Side-chain replacements in a nanobody against a Cytophagales DUF721 domain-containing protein

The binder covers a mostly helical surface of the DUF721 domain-containing protein from Cytophagales, where nonpolar side chains lie among lysines, arginines and a short acidic stretch. The binder is a nanobody (VHH). All structures and binding effects described here come from computation, and none from measurement.

Target sequence, possibly one domain of the full protein: MSVTREYTARKSGTTTLKAALEEMLRAYQLKSRFSETYLVSSWERLVGKAIANRTGKIYVTEGRLFVEITSAPLRQELVLAKSKLIELINREMDEEVIRDVVFL

Starting nanobody: AVQLQASGGGFVQPGGSLRLSCAASGFTSSSSVSNWFRQAPGKEREFVSEIQIVLGLTYYADSVKGRFTISRDNSKNTVYLQMNSLRAEDTATYYCAKLVIGIKKGIDYIYWGQGTQVTVSS

The two are predicted to dock like this:
């Protein structure tokens, strides 16, 4: 052949499998980074102005949301409500984006 | 169909009180934040107050702090705005809004209710 069969060929069977696995891993990583980026950009819309105005740096690493809270009373309140916050975030995102929140 | 029903407006003398209600129905996704906005004739719509539905945390524009109180009744999907010590500058059409995120990743929606008129006059 020419044509269509050969450049997707059986010799590349092992290569095709490796390429498919790599593509799945890249897609998973890209999807994960998109969801995390969307969460960070949606922070104020998720938690409201009271929390957002007292939020410093915010980022996600390995499924953990790190949030710098500049008000000690608010930070203590959020620590006590940690489970509710995780549930709220994942439900609003319609996906399990984070498994933990760390308040700094 | 999503509906927001704002009510409770009316005429009141300076120093008086009114309570606005915003009842929500038809929302299938949870909404974490509800807002009140107002618009006076010839002016831009301005933020009044906000409540985070799950945590109950509130936020107010400086012009209404100490006079207005936002609250919610989650069992009725209703948000309230208690307006005390009303002034002439509070005269406006008041709108409730609900912010919905996550309907389609990367796209958020603000749903607006019908306005309710508040007139503060001698």
């Amino acid at each position: 052949m020419s044509v269509t069969r050969e450049y997707t060929a059986r010799k590349s069977g092992t290569t095709t499998l490796k390429a498919a696995l790599e593509e799945m891993l890249r897609a998973y990583q890209l999807k994960s980074r998109f969801s995390e980026t969307y969460l960070v950009s949606s922070w104020e819309r998720l938690v409201g102005k009271a929390i957002a105005n007292r939020t410093g740096k915010i980022y996600v690493t390995e499924g953990r949301l790190f949030v710098e809270i500049t008000s000690a009373p608010l930070r203590q309140e959020l620590v006590l409500a940690k489970s509710k916050l995780i549930e709220l975030i994942n439900r609003e995102m319609d996906e399990e984006v984070i498994r933990d929140v760390v308040f700094l | 169909a999503v509906q927001l029903q704002a009510s409770g407006g009316g005429f009141v003398q300076p120093g008086g009180s009114l309570r606005l209600s915003c009842a929500a129905s038809g929302f299938t996704s949870s909404s974490s934040v509800s807002n009140w906005f107002r618009q006076a004739p010839g002016k831009e719509r301005e933020f009044v107050s906000e409540i985070q539905i799950v945590l109950g945390l509130t936020y107010y524009a400086d012009s209404v702090k100490g006079r207005f109180t936002i609250s919610r009744d989650n069992s009725k999907n209703t948000v309230y705005l208690q307006m005390n010590s009303l002034r002439a500058e509070d005269t406006a059409t008041y709108y409730c809004a609900k912010l919905v995120i996550g309907i389609k990743k990367g796209i958020d929606y603000i749903y607006w209710g019908q306005g309710t008129q508040v007139t503060v006059s001698s």

Numbering is sequential along each chain and follows no antibody scheme. Residues belong to the binder unless marked as the target's. Each round is compared with the reference, the best design up to that point.

In the starting model, framework residue F47 and CDR2 residues E50 and Y59 gather around target K49. Also in CDR2, Q52, V54 and L57 rest on target V47, L88 and I51, respectively. CDR1 forms hydrogen bonds with target R91 and E92. In CDR3, L99, I101 and D108 meet target R45, and K105 pairs with target E95.

Round 1 tests D108Q in CDR3, which is predicted to be damaging. The aspartate forms a salt bridge with target R45 and a hydrogen bond with target Y38, whereas the glutamine holds no lasting contact. The negative charge is probably what draws this side chain to the arginine.

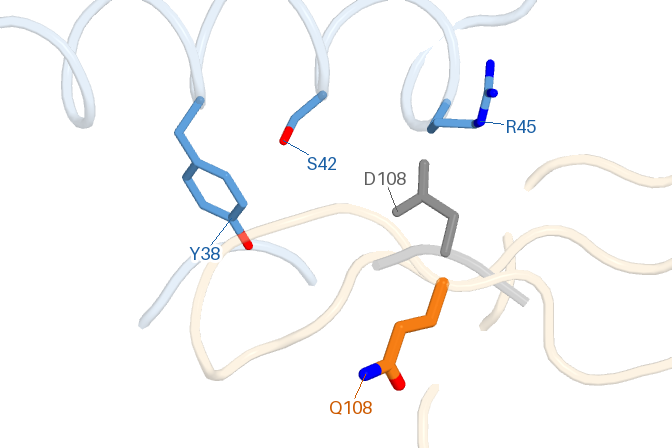
D108Q near target Y38, S42 and R45, with the old side chain in gray, the new one in orange and target residues in blue. The close-ups each come from a single predicted structure, whose polar contacts are dashed; the text goes by what most predictions agree on, which may be fewer bonds.

Round 2 combines replacements in CDR1 and CDR2, S31K/Y59D, and predicted affinity decreases sharply. S31 only grazes target E92, while Y59 lies against target K49 and hydrogen-bonds to target N53. The variant cannot be placed reliably on the target. Loss of the tyrosine is the likelier cause, although the pair does not separate the two effects.

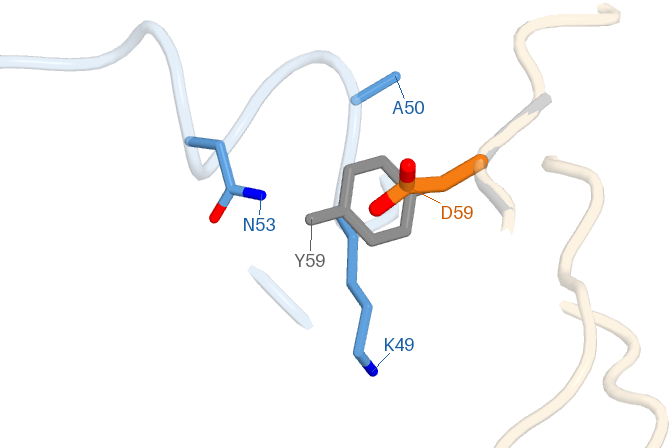
Y59D laid onto the earlier design's pose, beside target K49, A50 and N53.

In round 3, the CDR2 replacement L57I is computed to be favorable, and the variant becomes the reference. Isoleucine keeps the contact with target I51 and also reaches target E77. The binder shifts, bringing L55 against target L88. The two side chains are equal in size and both nonpolar, so the benefit plausibly comes from shape, with the branch now closer to the backbone.

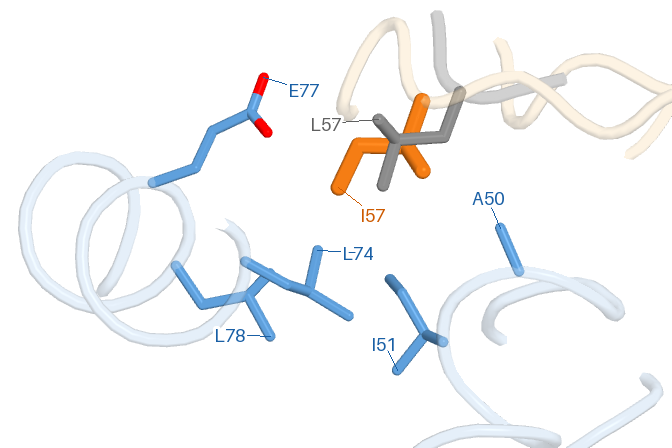
L57I among target A50, I51, L74, E77 and L78.

Round 4 introduces L55K/I103D, which is predicted to destabilize the complex greatly. In the reference, L55 in CDR2 touches target L88, and I103 in CDR3 touches target M93. The variant has no dependable bound model. Both replacements put a charge where nonpolar side chains meet, and the cost of stripping water from either charge could explain the result.

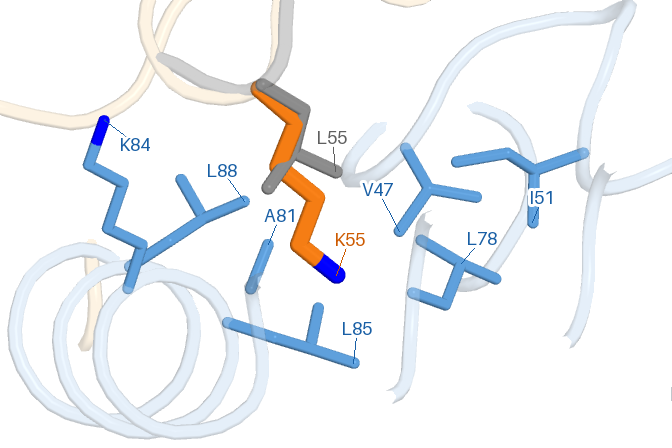
L55K superposed on the earlier pose, with nearby target residues including I51, L85 and L88.

E50P/Y59V, both in CDR2, follows in round 5 and is computed to be strongly unfavorable. E50 lies over target G48 and K49, engaging the lysine through both its backbone and its charge. Y59 covers target K49 and A50 and bonds to target N53. How the variant would sit is uncertain, but neither proline nor valine has a side chain that could supply these polar interactions.

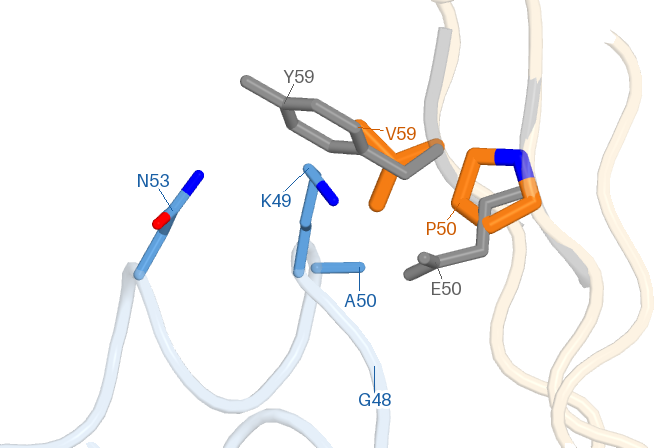
E50P and Y59V laid onto the earlier pose, near target G48, K49, A50 and N53.

With L99R/I101G in CDR3, round 6, predicted affinity increases, and both replacements are carried forward. R99 lies against target R45 as the leucine does, while glycine gives up the contacts of I101 with target R45 and L46. Further along the loop, I103 gains target L46, and K104 gains a contact with target M93 and a hydrogen bond to target S35. E50 loses its salt bridge to target K49. Glycine may let the loop settle more closely, but neither replacement is tested alone.

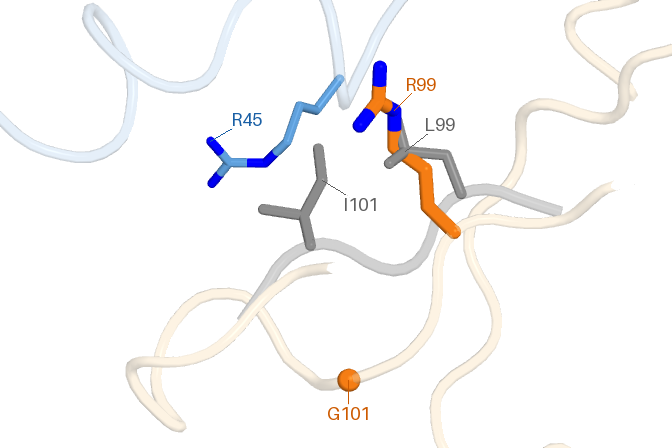
L99R and I101G beside target R45, with the old binder laid onto the new pose.

Round 7 makes the CDR2 replacement Q52D, which is predicted to be harmful. Q52 hydrogen-bonds to the backbone of target L46 and rests on target V47, while the shorter aspartate only skims target V47 and L88. I57 trades target E77 for L74, and hydrogen bonds from S32 to target E92 and from K104 to target S35 disappear. The site appears to need the reach of glutamine or its ability to donate a hydrogen bond.

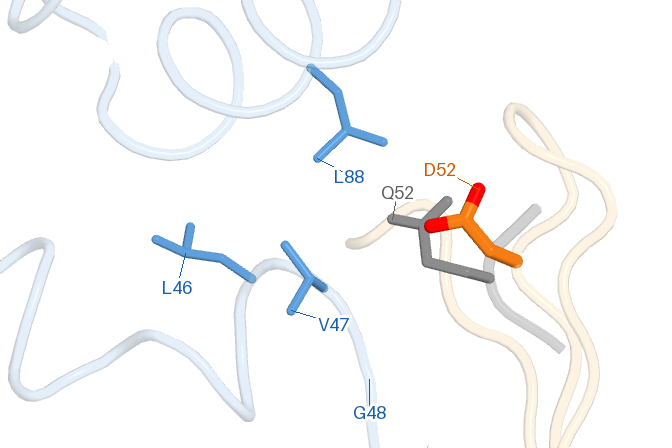
Q52D with target L46, V47, G48 and L88.

V100P in CDR3, tested in round 8, is predicted to stabilize the complex and joins the reference. Neither valine nor proline has a persistent contact with the target, so contacts do not explain the gain. Proline restricts the backbone and may hold the loop in a shape suited to binding.

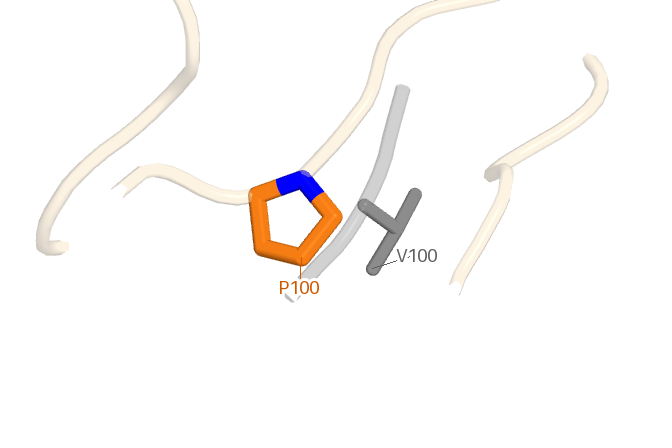
V100P, with no target residue close enough to be drawn.

Round 9 pairs S30R in CDR1 with E50Y in CDR2, and the combination is predicted to be severely damaging. Where serine only brushes target E92, R30 meets target R91 and forms a salt bridge with target D94. Y50 bonds to the backbone of target V47 and I51, replacing the bond from E50 to target K49. L55 and I57 gain contacts, but F47 and Y59 both leave target K49, and S32 loses its backbone hydrogen bond to target E92. The new contacts apparently fail to make up for the disrupted cluster around the lysine.

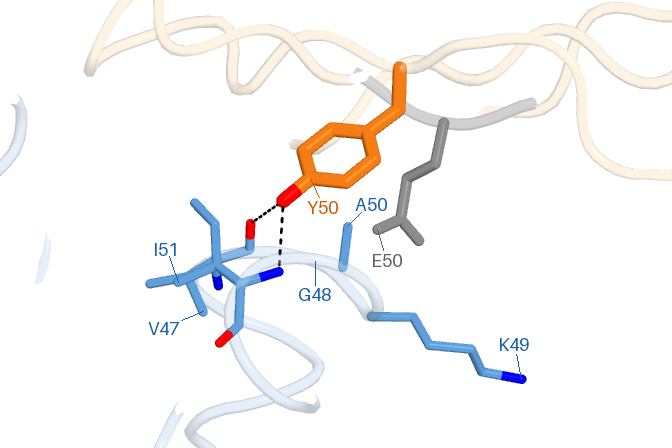
E50Y beside target V47, G48, K49, A50 and I51.

In round 10, S31T/I57R brings a large decrease in predicted affinity. S31 in CDR1 has only a glancing contact with target E92, whereas I57 in CDR2 sits against target I51 and E77. No trustworthy pose emerges for the variant. Arginine could in principle pair with that glutamate, but it may be too long and polar for this partly nonpolar site. A contribution from S31T cannot be excluded.

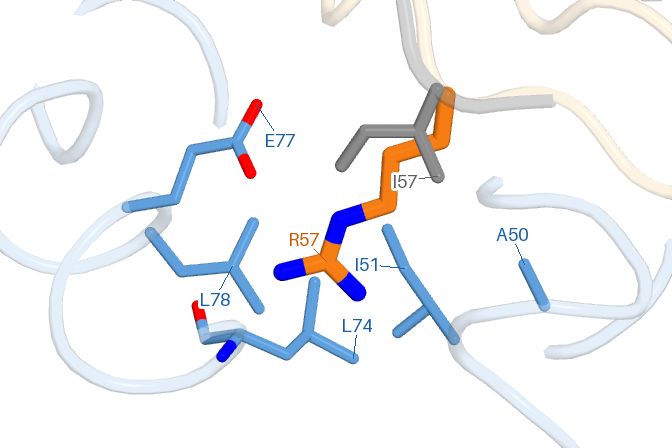
I57R overlaid on the earlier pose, among target A50, I51, L74, E77 and L78.

Round 11 reverses a charge in CDR3 with K105E, which is computed to be highly unfavorable. In the current reference K105 scarcely reaches target Y38. The glutamate finds no stable partner, and neighboring K104 loses its own contact with that tyrosine. These small changes do not account for so large an effect, though repulsion from the target's acidic stretch is one possibility.

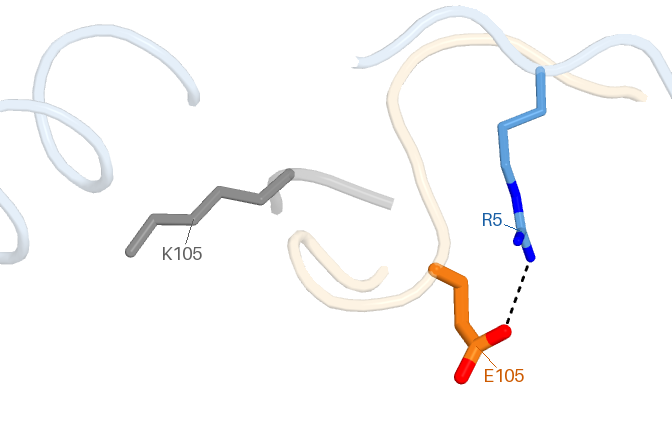
K105E and target R5, with the old binder laid onto the new pose.

L55H/R99T, spanning CDR2 and CDR3 in round 12, is predicted to be very harmful. The reference has L55 against target L88 and R99 against target R45, and the variant's placement is unresolved. Threonine removes a close approach of two positive charges. Any relief seems to be outweighed by the more polar histidine, the loss of the long arginine side chain, or both.

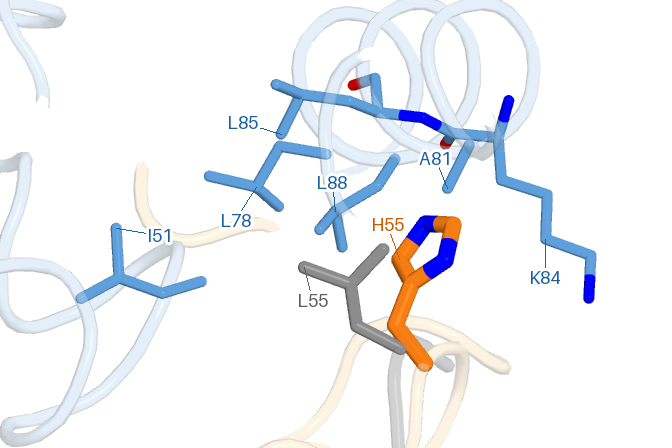
L55H laid onto the earlier pose, with target residues including A81, K84, L85 and L88.

Round 13 tests Q52E in CDR2, and predicted affinity decreases. Glutamate keeps the contact with target V47 and adds target L88, while V33 gains target G48, but the hydrogen bond to the backbone of target L46 is lost. Glutamate has nearly the shape of glutamine and lacks its amide donor, which suggests that length alone is not enough here.

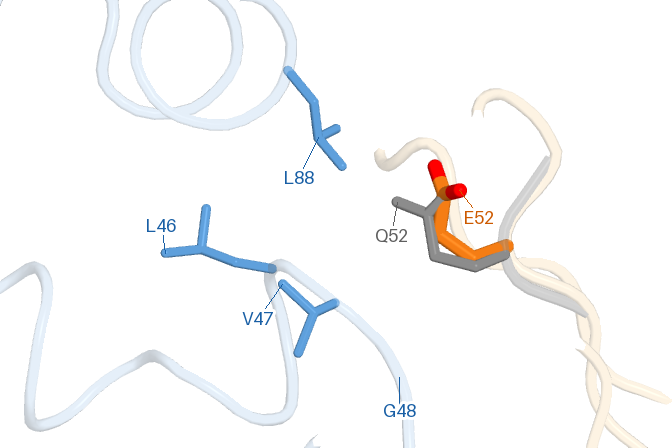
Q52E near target L46, V47, G48 and L88.

The CDR2 replacement Y59K, in round 14, is predicted to destabilize the complex severely. It removes the ring that covers target K49 and A50 and the hydroxyl available to target N53, and no reliable bound arrangement is found. Lysine would also bring a like charge toward target K49. A change at this position alone is thus enough for a large predicted loss, consistent with rounds 2 and 5.

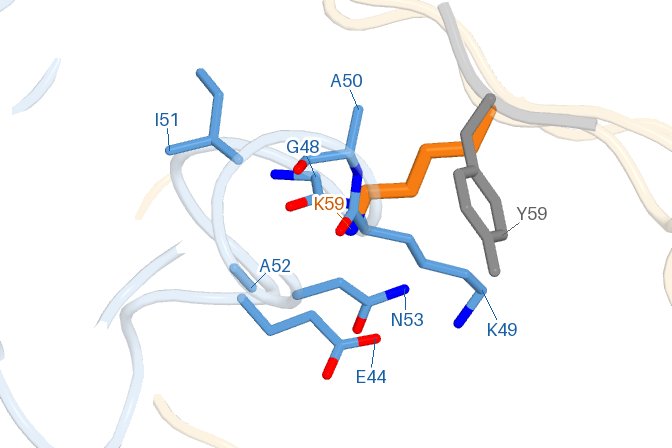
Y59K superposed on the earlier pose, with target residues including K49, A50 and N53.

Round 15 places V54Q in CDR2, a change computed to be unfavorable. Both side chains touch target L88, but in the variant S32 loses its backbone hydrogen bond to target E92. A small nonpolar residue probably suits the leucine better, and the longer amide may disturb the seating of CDR1.

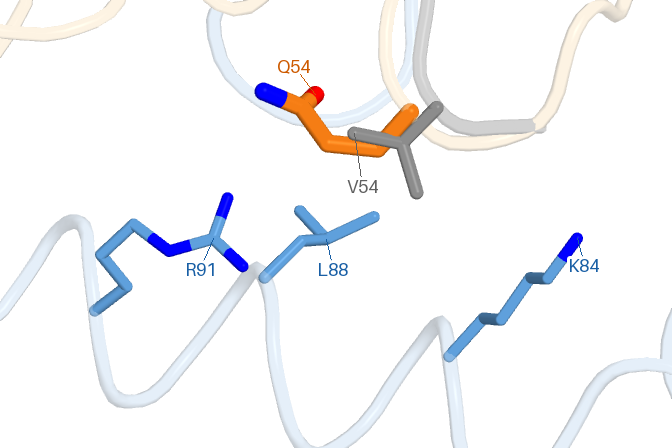
V54Q beside target K84, L88 and R91.

For L55V in CDR2, round 16, predicted affinity decreases steeply. Valine contacts target A81 and L85 in place of target L88. At target E92, the backbone hydrogen bond from S32 gives way to one from G102 and a contact from I103. Since valine is also nonpolar, the position seems to depend on the length and shape of leucine.

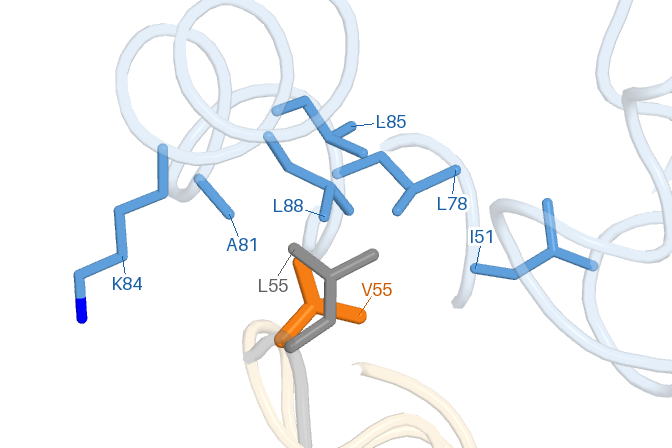
L55V among target I51, L78, A81, K84, L85 and L88.

Round 17 tests S30R in CDR1 on its own, and it is predicted to be damaging. Arginine, like serine, makes only marginal contact with target E92, and I103 gains a contact with the same residue, so the contacts offer no clear cause. The loss is smaller than in round 9 against the same reference, which suggests that E50Y adds to the penalty there.

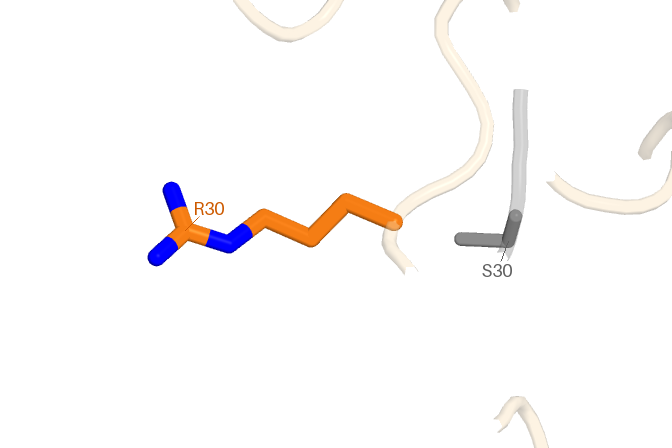
S30R, with no target residue near enough to be shown.

In round 18, Y59L/D108W in CDR2 and CDR3 is predicted to be harmful. Leucine still covers target K49 and A50 but cannot bond to target N53. Tryptophan still lies on target R45 but forms no salt bridge. L55 and I57 gain contacts, while F47 leaves target K49 and S32 loses its backbone bond to target E92. The retained packing may explain why this loss is milder than those of the other Y59 variants.

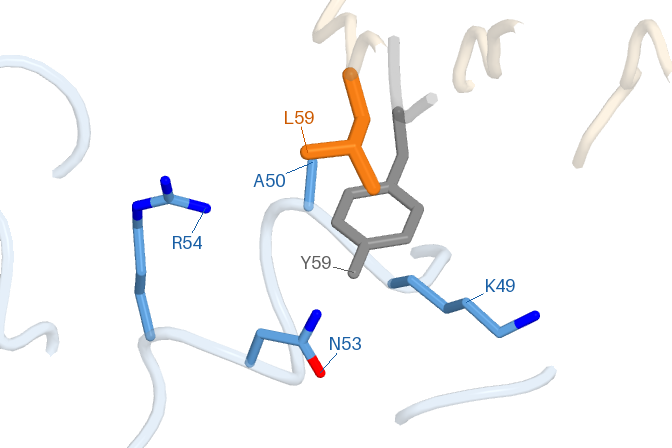
Y59L with target K49, A50, N53 and R54.

Round 19 introduces Q52T in CDR2, which is computed to be strongly unfavorable. Threonine makes only faint contact with target V47 and G48 and lacks the bond to the backbone of target L46. Gains by S32 and G102 at target E92, and by I57 at target L74, do not compensate. Threonine can donate a hydrogen bond but is probably too short to make this one, which all the replacements tried at this position lose.

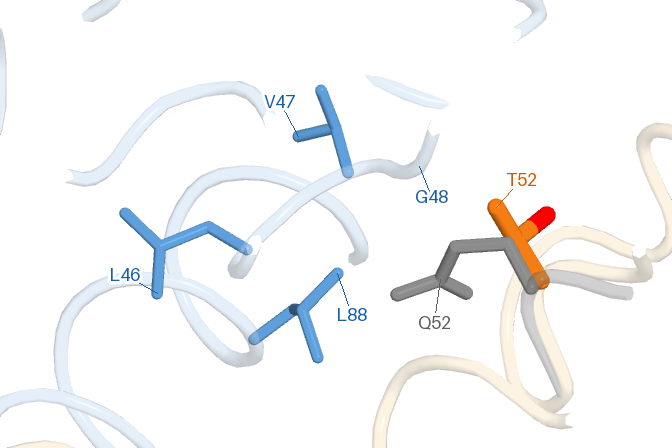
Q52T beside target L46, V47, G48 and L88.

The best design overall is the reference established in round 8, carrying L57I/L99R/V100P/I101G. Its predicted binding is far better than that of the starting nanobody, and its interface is modelled with confidence.

Final sequence: AVQLQASGGGFVQPGGSLRLSCAASGFTSSSSVSNWFRQAPGKEREFVSEIQIVLGITYYADSVKGRFTISRDNSKNTVYLQMNSLRAEDTATYYCAKRPGGIKKGIDYIYWGQGTQVTVSS

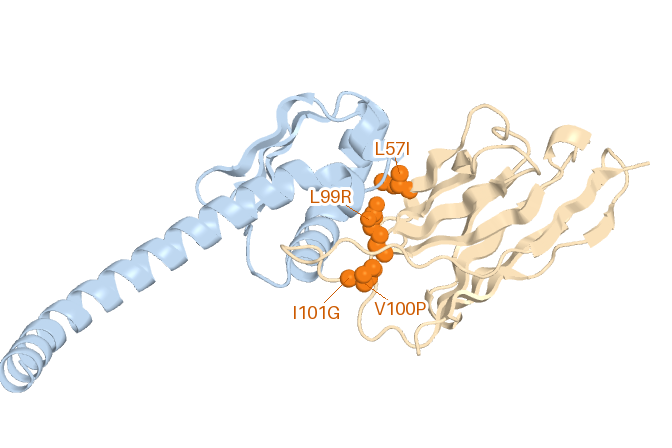
The whole final complex, with the target in pale blue, the binder in pale orange and the side chains that differ from the start as orange spheres.

On this target, the predictions favor a CDR2 that combines well-fitted nonpolar side chains with specific hydrogen bonds. V54 and L55 cover target L88, and isoleucine at position 57 fits against target I51 and E77. Position 52 appears to need a donor with the reach of glutamine for the backbone of target L46. F47, E50 and Y59 surround target K49, with the glutamate bonding to its backbone and the tyrosine to target N53.

In CDR3, the predictions favor R99, P100 and G101, perhaps for the loop shape they allow. That loop lays nonpolar I103 across target Y38, S42, R45, L46 and M93, and pairs basic K104 with target E95 and acidic D108 with target R45. The backbone of G102 and I103 holds target E92, together with S32 from CDR1. The predictions argue against polar or charged residues at the nonpolar contacts, shorter side chains at positions 52 and 55, loss of Y59 or D108, arginine at position 30 and glutamate at position 105. They also disfavor trading established interactions for new ones, since several variants gain contacts while their predicted affinity falls.